The target here is RelE, the toxin half of a bacterial toxin–antitoxin pair, in this case from Candidatus Roizmanbacteria. The binder is an antibody Fv, a heavy and a light variable domain, and residues are numbered straight along each chain. Every structure and every effect described here was computed from models and interface scores; nothing was measured at the bench.

Target, RelE: MYSIYLYKSRTDRPIIEKFIDSMDKDMQVRVRNAMRLLQTYGLVLLHNDFVRKIHQHPDIYELRLKGSIHIRLLFFLYNHSSFVIVHGYIKKSQKLPRRDIDIALKRVREFE

Starting design, heavy then light chain: VH: QVQLQQSGPELVRPGASVKMSCKASGYTITIRPIHWVKQRPGQALEWIGMIFQHYDKLTLNQKFRGKATLNVDKSSNTAYMQLSSLTSEDSAVYYCARLDVKKHYWGQGTTLTVSS VL: DIQMTQSPASLSASVGETVTITCRASENIGSNLTWYQQKQGKSPQLLVYNAKSLAEGVPSRFSGSGSGTQFSLKINSLQPEDFGGYFCQHETPTSLTFGGGTKLEVK

In the starting model, the heavy chain covers most of the site. Its I31, R32 and P33 sit around the target's Y78, with I31 also against the target's F111. Heavy F52 and Y55 lie over the target's Y5, and Y55 reaches on to L6 and K8. Heavy V101 packs against L77, N79 and H80, while heavy K102 forms a salt bridge with the target's D59. The light chain holds the edge, with E91, T92 and P93 gathered near the target's S81.

The first round tries the heavy-chain mutation Y55E. By the model, it is far less likely to bind, so the starting design stays the best design so far. Y55 packs on the target's Y5, L6 and K8, and its side chain hydrogen-bonds to the backbone of L6. The model gives no reliable placement for the glutamate. Losing the aromatic ring from this largely greasy patch probably costs more than a negative charge near K8 could return.

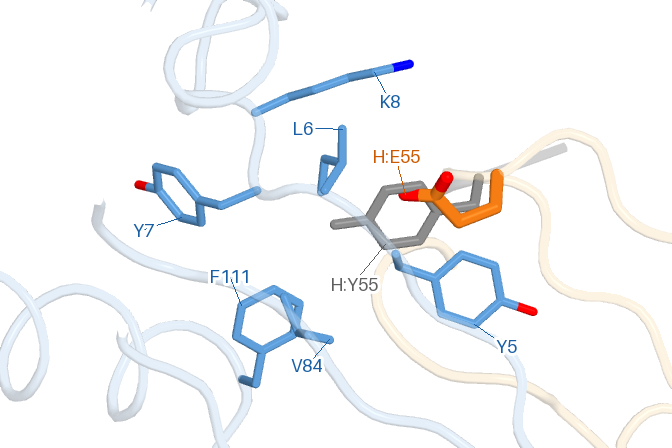
Heavy Y55E, with the old side chain in gray, the new one in orange and target residues including Y5, L6, K8 and F111 in blue. The close-ups each come from a single predicted structure, whose polar contacts are dashed; the description keeps to bonds found in a majority of the models.

Next comes a heavy-chain pair, F52R/Y55I. Predicted affinity decreases sharply, and the pair is dropped. F52 had packed on the target's Y5 and Y78, so both mutations remove an aromatic ring beside Y5. Neither new side chain is placed with confidence, and the pair can't show which change does more harm.

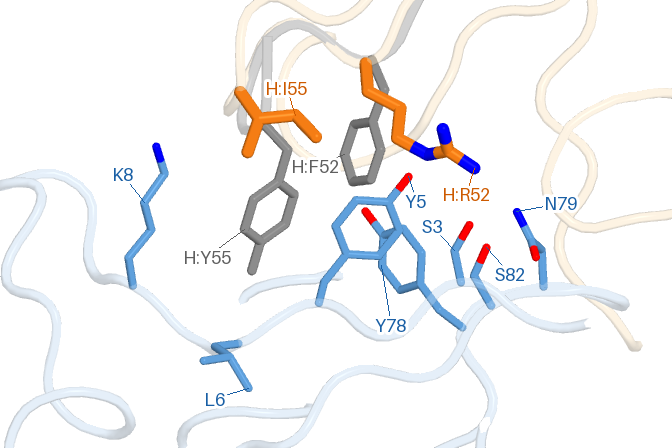
Heavy F52R/Y55I laid onto the earlier design's pose, with target residues including Y5, L6, K8 and Y78.

The following round moves to the first heavy-chain loop with P33E. This mutant is expected to be a stronger binder, and it becomes the best design so far. Proline only packed on the target's Y78. Glutamate keeps that packing, adds a hydrogen bond from its backbone to Y78, and hydrogen-bonds to N79. A polar side chain that can engage N79 probably suits this spot better than proline, which has no polar group to offer. Nearby, the backbone of heavy V101 also gains a hydrogen bond to the target's H80.

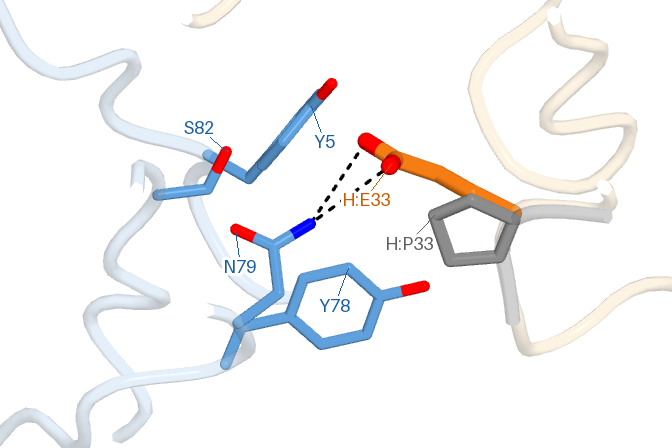
Heavy P33E, with target residues including Y5, Y78 and N79.

With E33 in place, heavy Y55F takes away a single hydroxyl group. The mutation is expected to reduce affinity, and it isn't kept. The phenylalanine still packs on the target's Y5 and L6 and now touches F111, but the hydrogen bond to the backbone of L6 is gone, as is the packing on K8. The lost polar contact is a likely part of the cost. The V101 hydrogen bond to H80 disappears too.

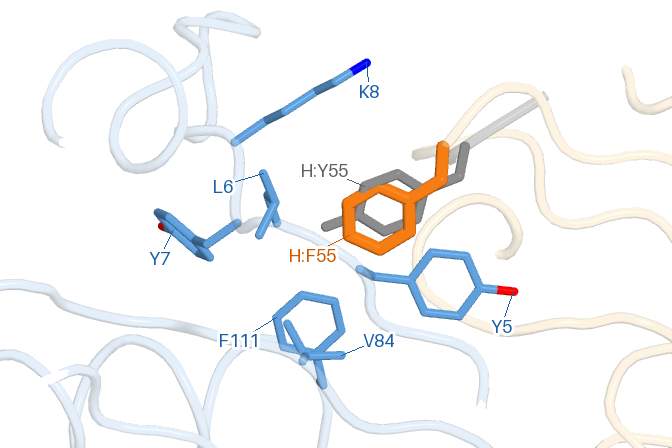
Heavy Y55F, with target residues including Y5, L6, K8 and F111.

A light-chain mutation, K52N, comes next. By the score it is about level with the best design so far, which remains unchanged. Neither lysine nor asparagine makes a steady contact with the target, which fits the flat result. The one recorded shift is that light P93 no longer packs on the target's M1.

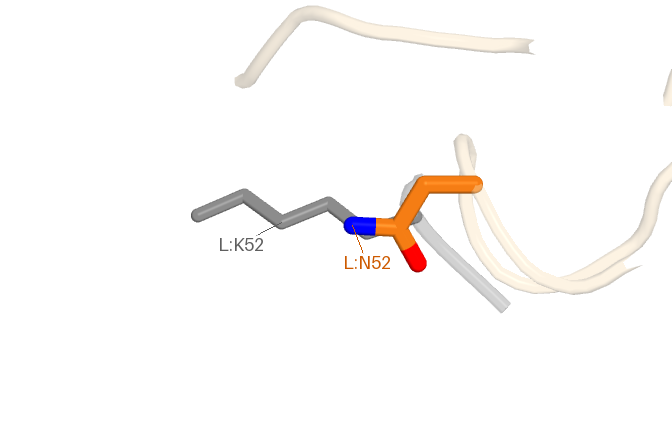
Light K52N, with no target residue close enough to be drawn.

Three heavy-chain mutations then arrive together: T28N/Y55F/K57L. The trio is far inferior by the score and is set aside. T28 had only a marginal contact with the target's R10, whereas K57 packed on Y5. None of the new side chains has a dependable position. Y55F was already unfavorable alone, but the larger drop can't be divided among the three.

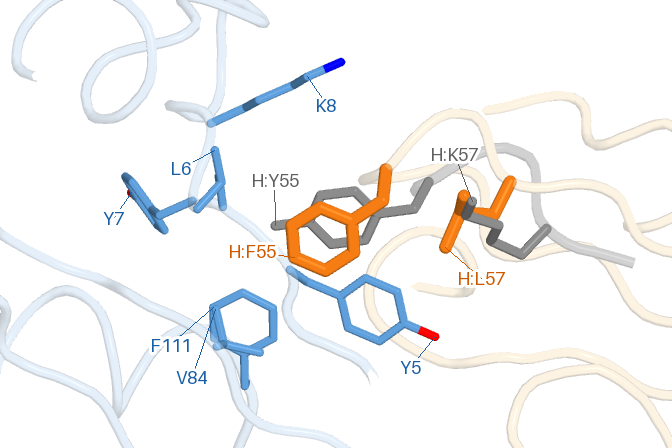
Heavy Y55F/K57L from this triple mutant, with target residues including Y5, L6, K8 and F111.

Heavy Y55F returns, this time paired with light E91S. The model makes this pair much less likely to bind, so the best design so far still stands. F55 packs widely, on the target's Y5, L6, K8, V84 and F111, yet it lacks tyrosine's hydrogen bond. Light E91 had hydrogen-bonded to N79 and S81; the shorter serine has only a faint contact with H80 and S81. Lost polar contacts on both chains probably contribute.

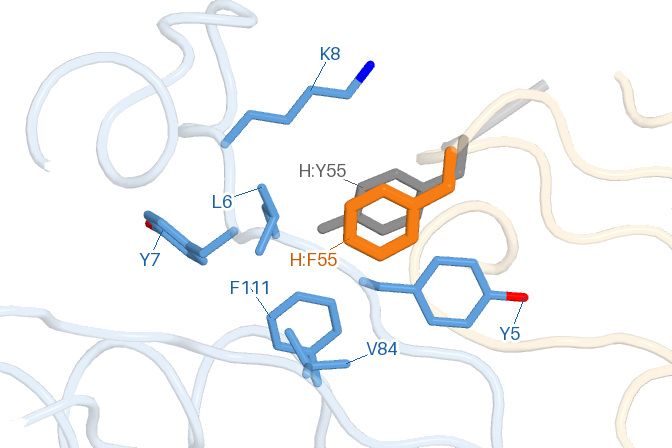
Heavy Y55F from the pair with light E91S, with target residues including Y5, L6, V84 and F111.

The light chain alone is tested with T92G. Predicted affinity decreases, and the mutation is rejected. The hydrogen bond from this residue's backbone to the target's S81 survives. What fades is around it: light E91 loses its hydrogen bond and packing to S81, and light P93 no longer packs on S3. Glycine's greater flexibility may loosen the loop, though the contacts alone don't prove it.

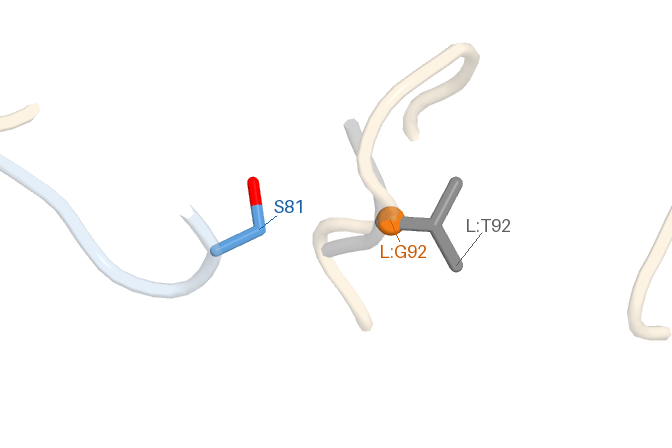
Light T92G beside the target's S81.

Heavy Y55K asks whether a long, positively charged side chain can replace the tyrosine. It is expected to be a much weaker binder, and the tyrosine stays. The lysine has no trustworthy pose. It brings a positive charge close to the target's K8 and gives up the aromatic ring, a poor exchange on simple chemical grounds.

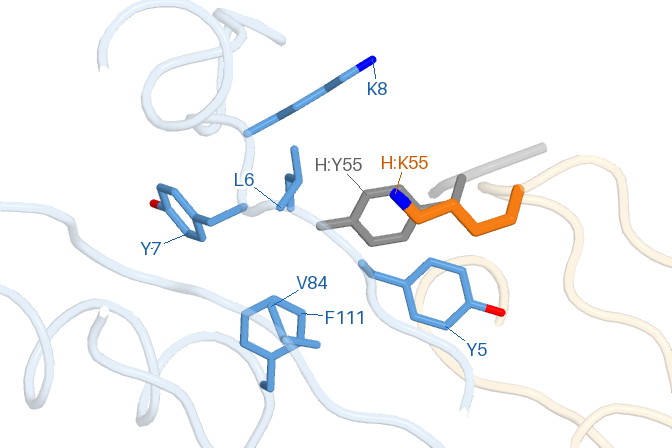
Heavy Y55K, with target residues including Y5, L6, K8 and F111.

Now heavy Y55F is combined with heavy K57R. The pair is expected to reduce affinity greatly, and it isn't carried forward. On paper R57 does well, hydrogen-bonding to the target's S3 and Y5 while still packing on Y5, and heavy D56 gains a salt bridge with K8. Against that, F55 loses its contacts with L6 and K8, V101 loses its hydrogen bond to H80, and light P93 leaves S3. The added contacts make so large a drop hard to explain.

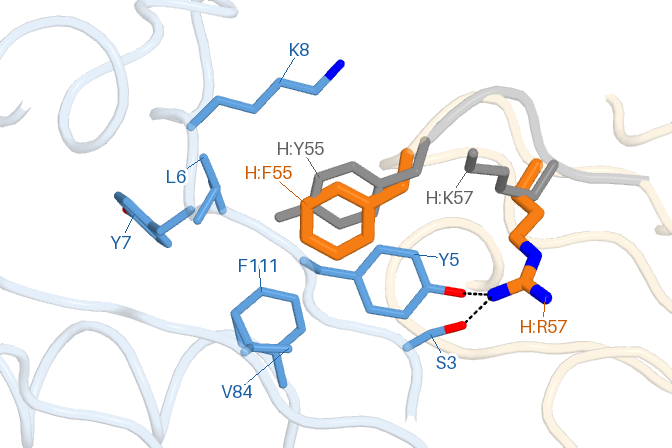
Heavy Y55F/K57R, with target residues including S3, Y5, V84 and F111.

The next combination spans both chains: heavy R32F and H54Y with light E91H. It is far inferior by the score, and the best design so far holds. R32 had hydrogen-bonded to the backbone of the target's Y78 and F111, H54 had met K8, and E91 had bonded to N79 and S81. All three replacements lack a confident placement. Several polar contacts are put at risk at once, so no single mutation can be blamed.

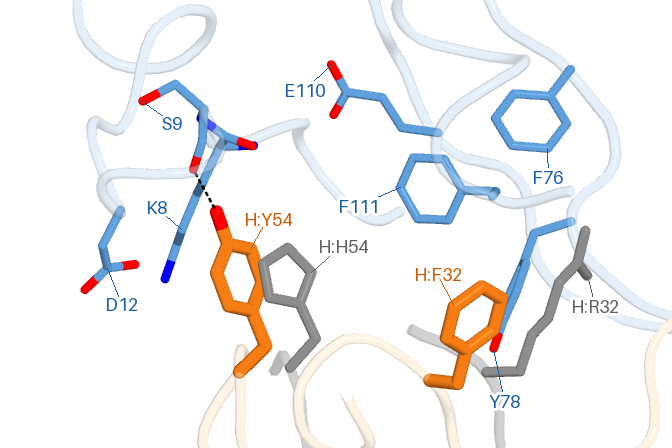
Heavy R32F/H54Y from this triple mutant, with target residues including K8, Y78, E110 and F111.

Heavy R32W examines the arginine position by itself. By the model it is less likely to bind, and R32 is retained. Tryptophan packs on the target's Y78 and F111 and keeps a hydrogen bond to the backbone of F111, but the one to the backbone of Y78 is lost. The bulky ring probably can't fully replace arginine's polar reach. Heavy I31 also loses its packing on F111, and light E91 its hydrogen bond to N79.

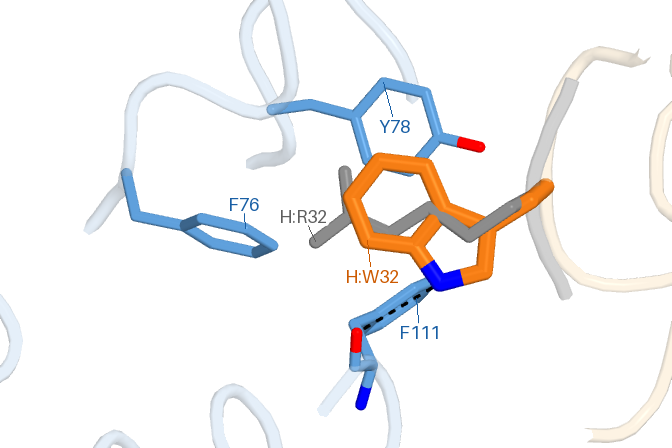
Heavy R32W, with target residues F76, Y78 and F111.

Another cross-chain set follows: heavy Y27L and Y55R with light P93E. Predicted affinity falls steeply, and the set is discarded. Y27 barely met the target's E112, but Y55 and P93 both had substantial contacts, P93 with M1, Y2, S3 and S81. No new side chain is placed reliably. Replacing two packing residues with charged ones is a plausible source of trouble, though their shares remain unknown.

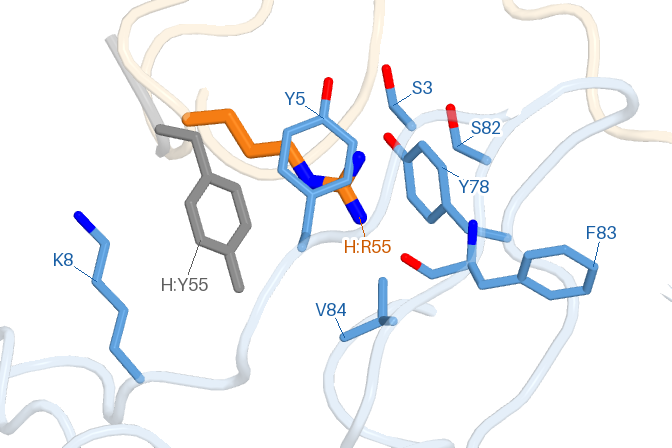
Heavy Y55R from this triple mutant laid onto the earlier design's pose, with target residues including Y5, K8, Y78 and V84.

Heavy T28S/Y55L keeps position 55 greasy but not aromatic. The pair is expected to be a far weaker binder, so nothing changes in the best design so far. T28 contributes little to begin with, which points suspicion at Y55L without proving it. Leucine offers neither a ring nor a hydroxyl, and its pose is uncertain.

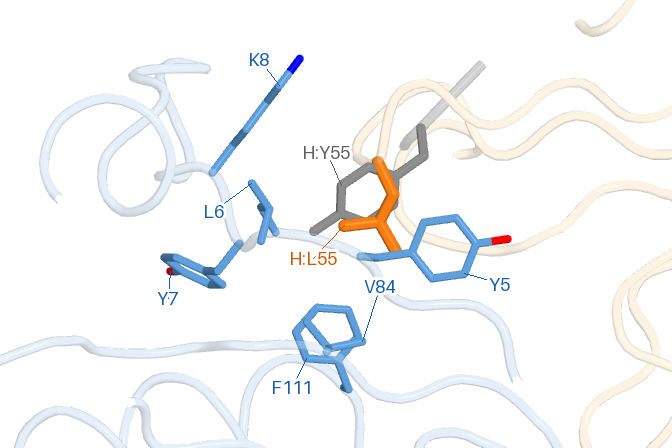
Heavy Y55L from the pair with T28S, with target residues including Y5, L6, K8 and F111.

Heavy E33D/K57R shortens one acid and swaps one positive side chain for another. The pair is superior by the score and becomes the best design so far. D33 gives up the hydrogen bond to the target's N79 but gains one from its side chain to Y78, while R57 keeps the packing on Y5. Heavy R32 adds a hydrogen bond to the side chain of Y78, and heavy R98 one to the backbone of F111. The richer polar network probably helps, but the two mutations weren't separated.

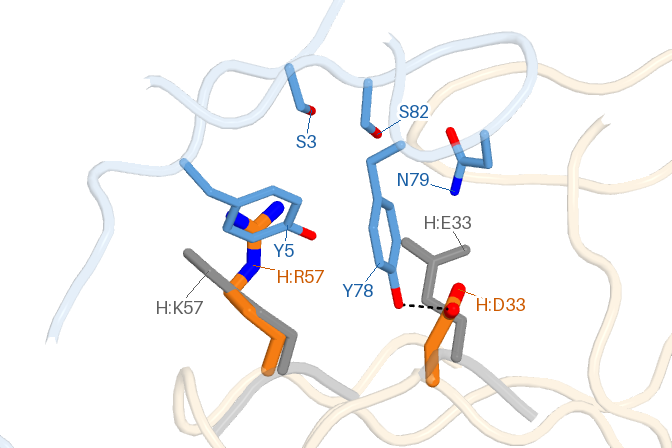
Heavy E33D/K57R, with target residues including S3, Y5, Y78 and N79.

On this new background, the heavy-chain trio I31F/R32L/Y55K is tried. It is much less likely to bind, by the model, and D33 and R57 go forward without it. I31 had packed on the target's F111, and R32 had supplied hydrogen bonds around Y78 that leucine's side chain can't make. None of the three new residues settles into a confident pose, and their effects can't be told apart.

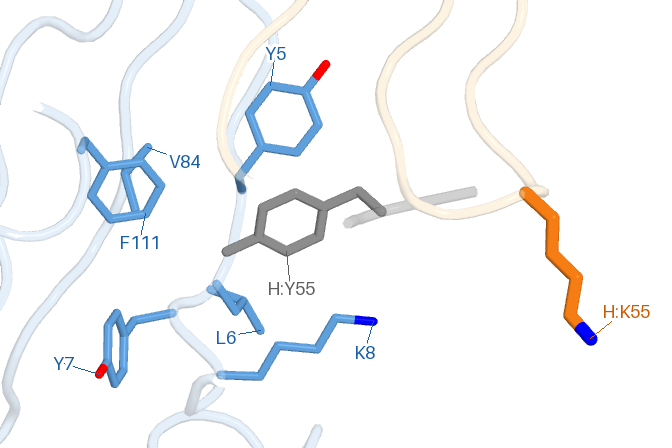
Heavy Y55K from this triple mutant laid onto the earlier design's pose, with target residues including Y5, L6, K8 and F111.

The last round joins heavy F52N and Y55F with light E91S. This combination is expected to enhance affinity, and it becomes the best design so far. N52 trades packing on the target's Y5 and Y78 for a hydrogen bond to Y78, and F55 now packs on Y5, Y78, V84 and F111. D33 shifts its hydrogen bonding from Y78 to N79. S91 again touches its neighbors only lightly. Since Y55F/E91S fared badly on an earlier background, the difference may lie in N52, in D33 and R57, or in all of them together.

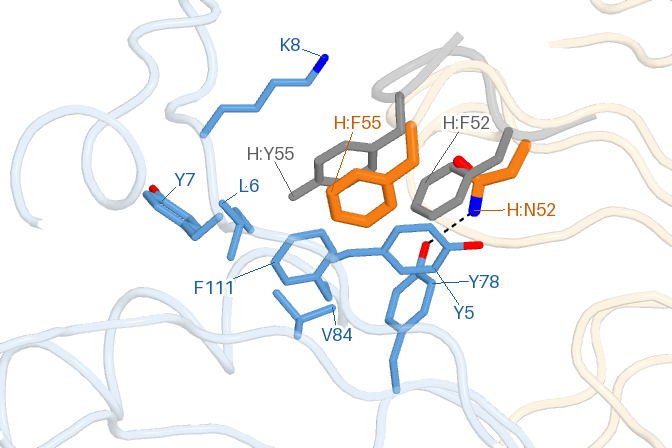
Heavy F52N/Y55F from this triple mutant, with target residues including Y5, Y78, V84 and F111.

That design is the overall best, and by the model it is far more likely to bind than the starting one. It carries heavy P33D, F52N, Y55F and K57R, and light E91S.

Final design, heavy then light chain: VH: QVQLQQSGPELVRPGASVKMSCKASGYTITIRDIHWVKQRPGQALEWIGMINQHFDRLTLNQKFRGKATLNVDKSSNTAYMQLSSLTSEDSAVYYCARLDVKKHYWGQGTTLTVSS VL: DIQMTQSPASLSASVGETVTITCRASENIGSNLTWYQQKQGKSPQLLVYNAKSLAEGVPSRFSGSGSGTQFSLKINSLQPEDFGGYFCQHSTPTSLTFGGGTKLEVK

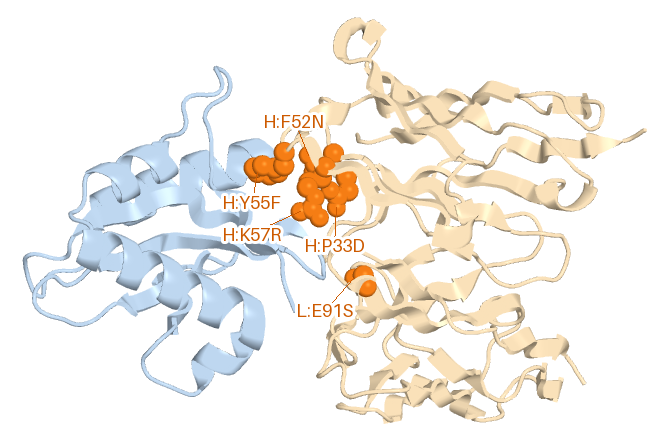
The whole final complex, with the target in pale blue, the binder in pale orange and the side chains that differ from the start as orange spheres.

What does this target want from a binder? The predictions favor an aromatic side chain at heavy 55, over the patch formed by the target's Y5, V84 and F111. Glutamate and lysine each fail there alone, and isoleucine, leucine and arginine fail in company. Tyrosine beats phenylalanine in the one direct comparison, yet phenylalanine is accepted once N52, D33, R57 and S91 surround it.

Around the target's Y78 and N79, they favor polar partners. An acid at heavy 33 is preferred to proline, with aspartate promising but tested only alongside K57R. Arginine at heavy 32 is worth keeping: tryptophan is worse alone, and phenylalanine and leucine appear only in failed combinations. Asparagine at heavy 52 works in the final set, though its own share is unknown. At heavy 57, arginine can pack on and hydrogen-bond to Y5, but it has succeeded only in the right company.

On the light chain, threonine at 92 is favored over glycine beside the target's S81, and P93 is a sensible residue to leave alone. Position 91 depends on its surroundings, and position 52 hardly matters in the one change tried. Above all, the predictions advise against putting a charge at heavy 55, and against judging a mutation by its contacts alone or assuming its effect will carry over to a new background.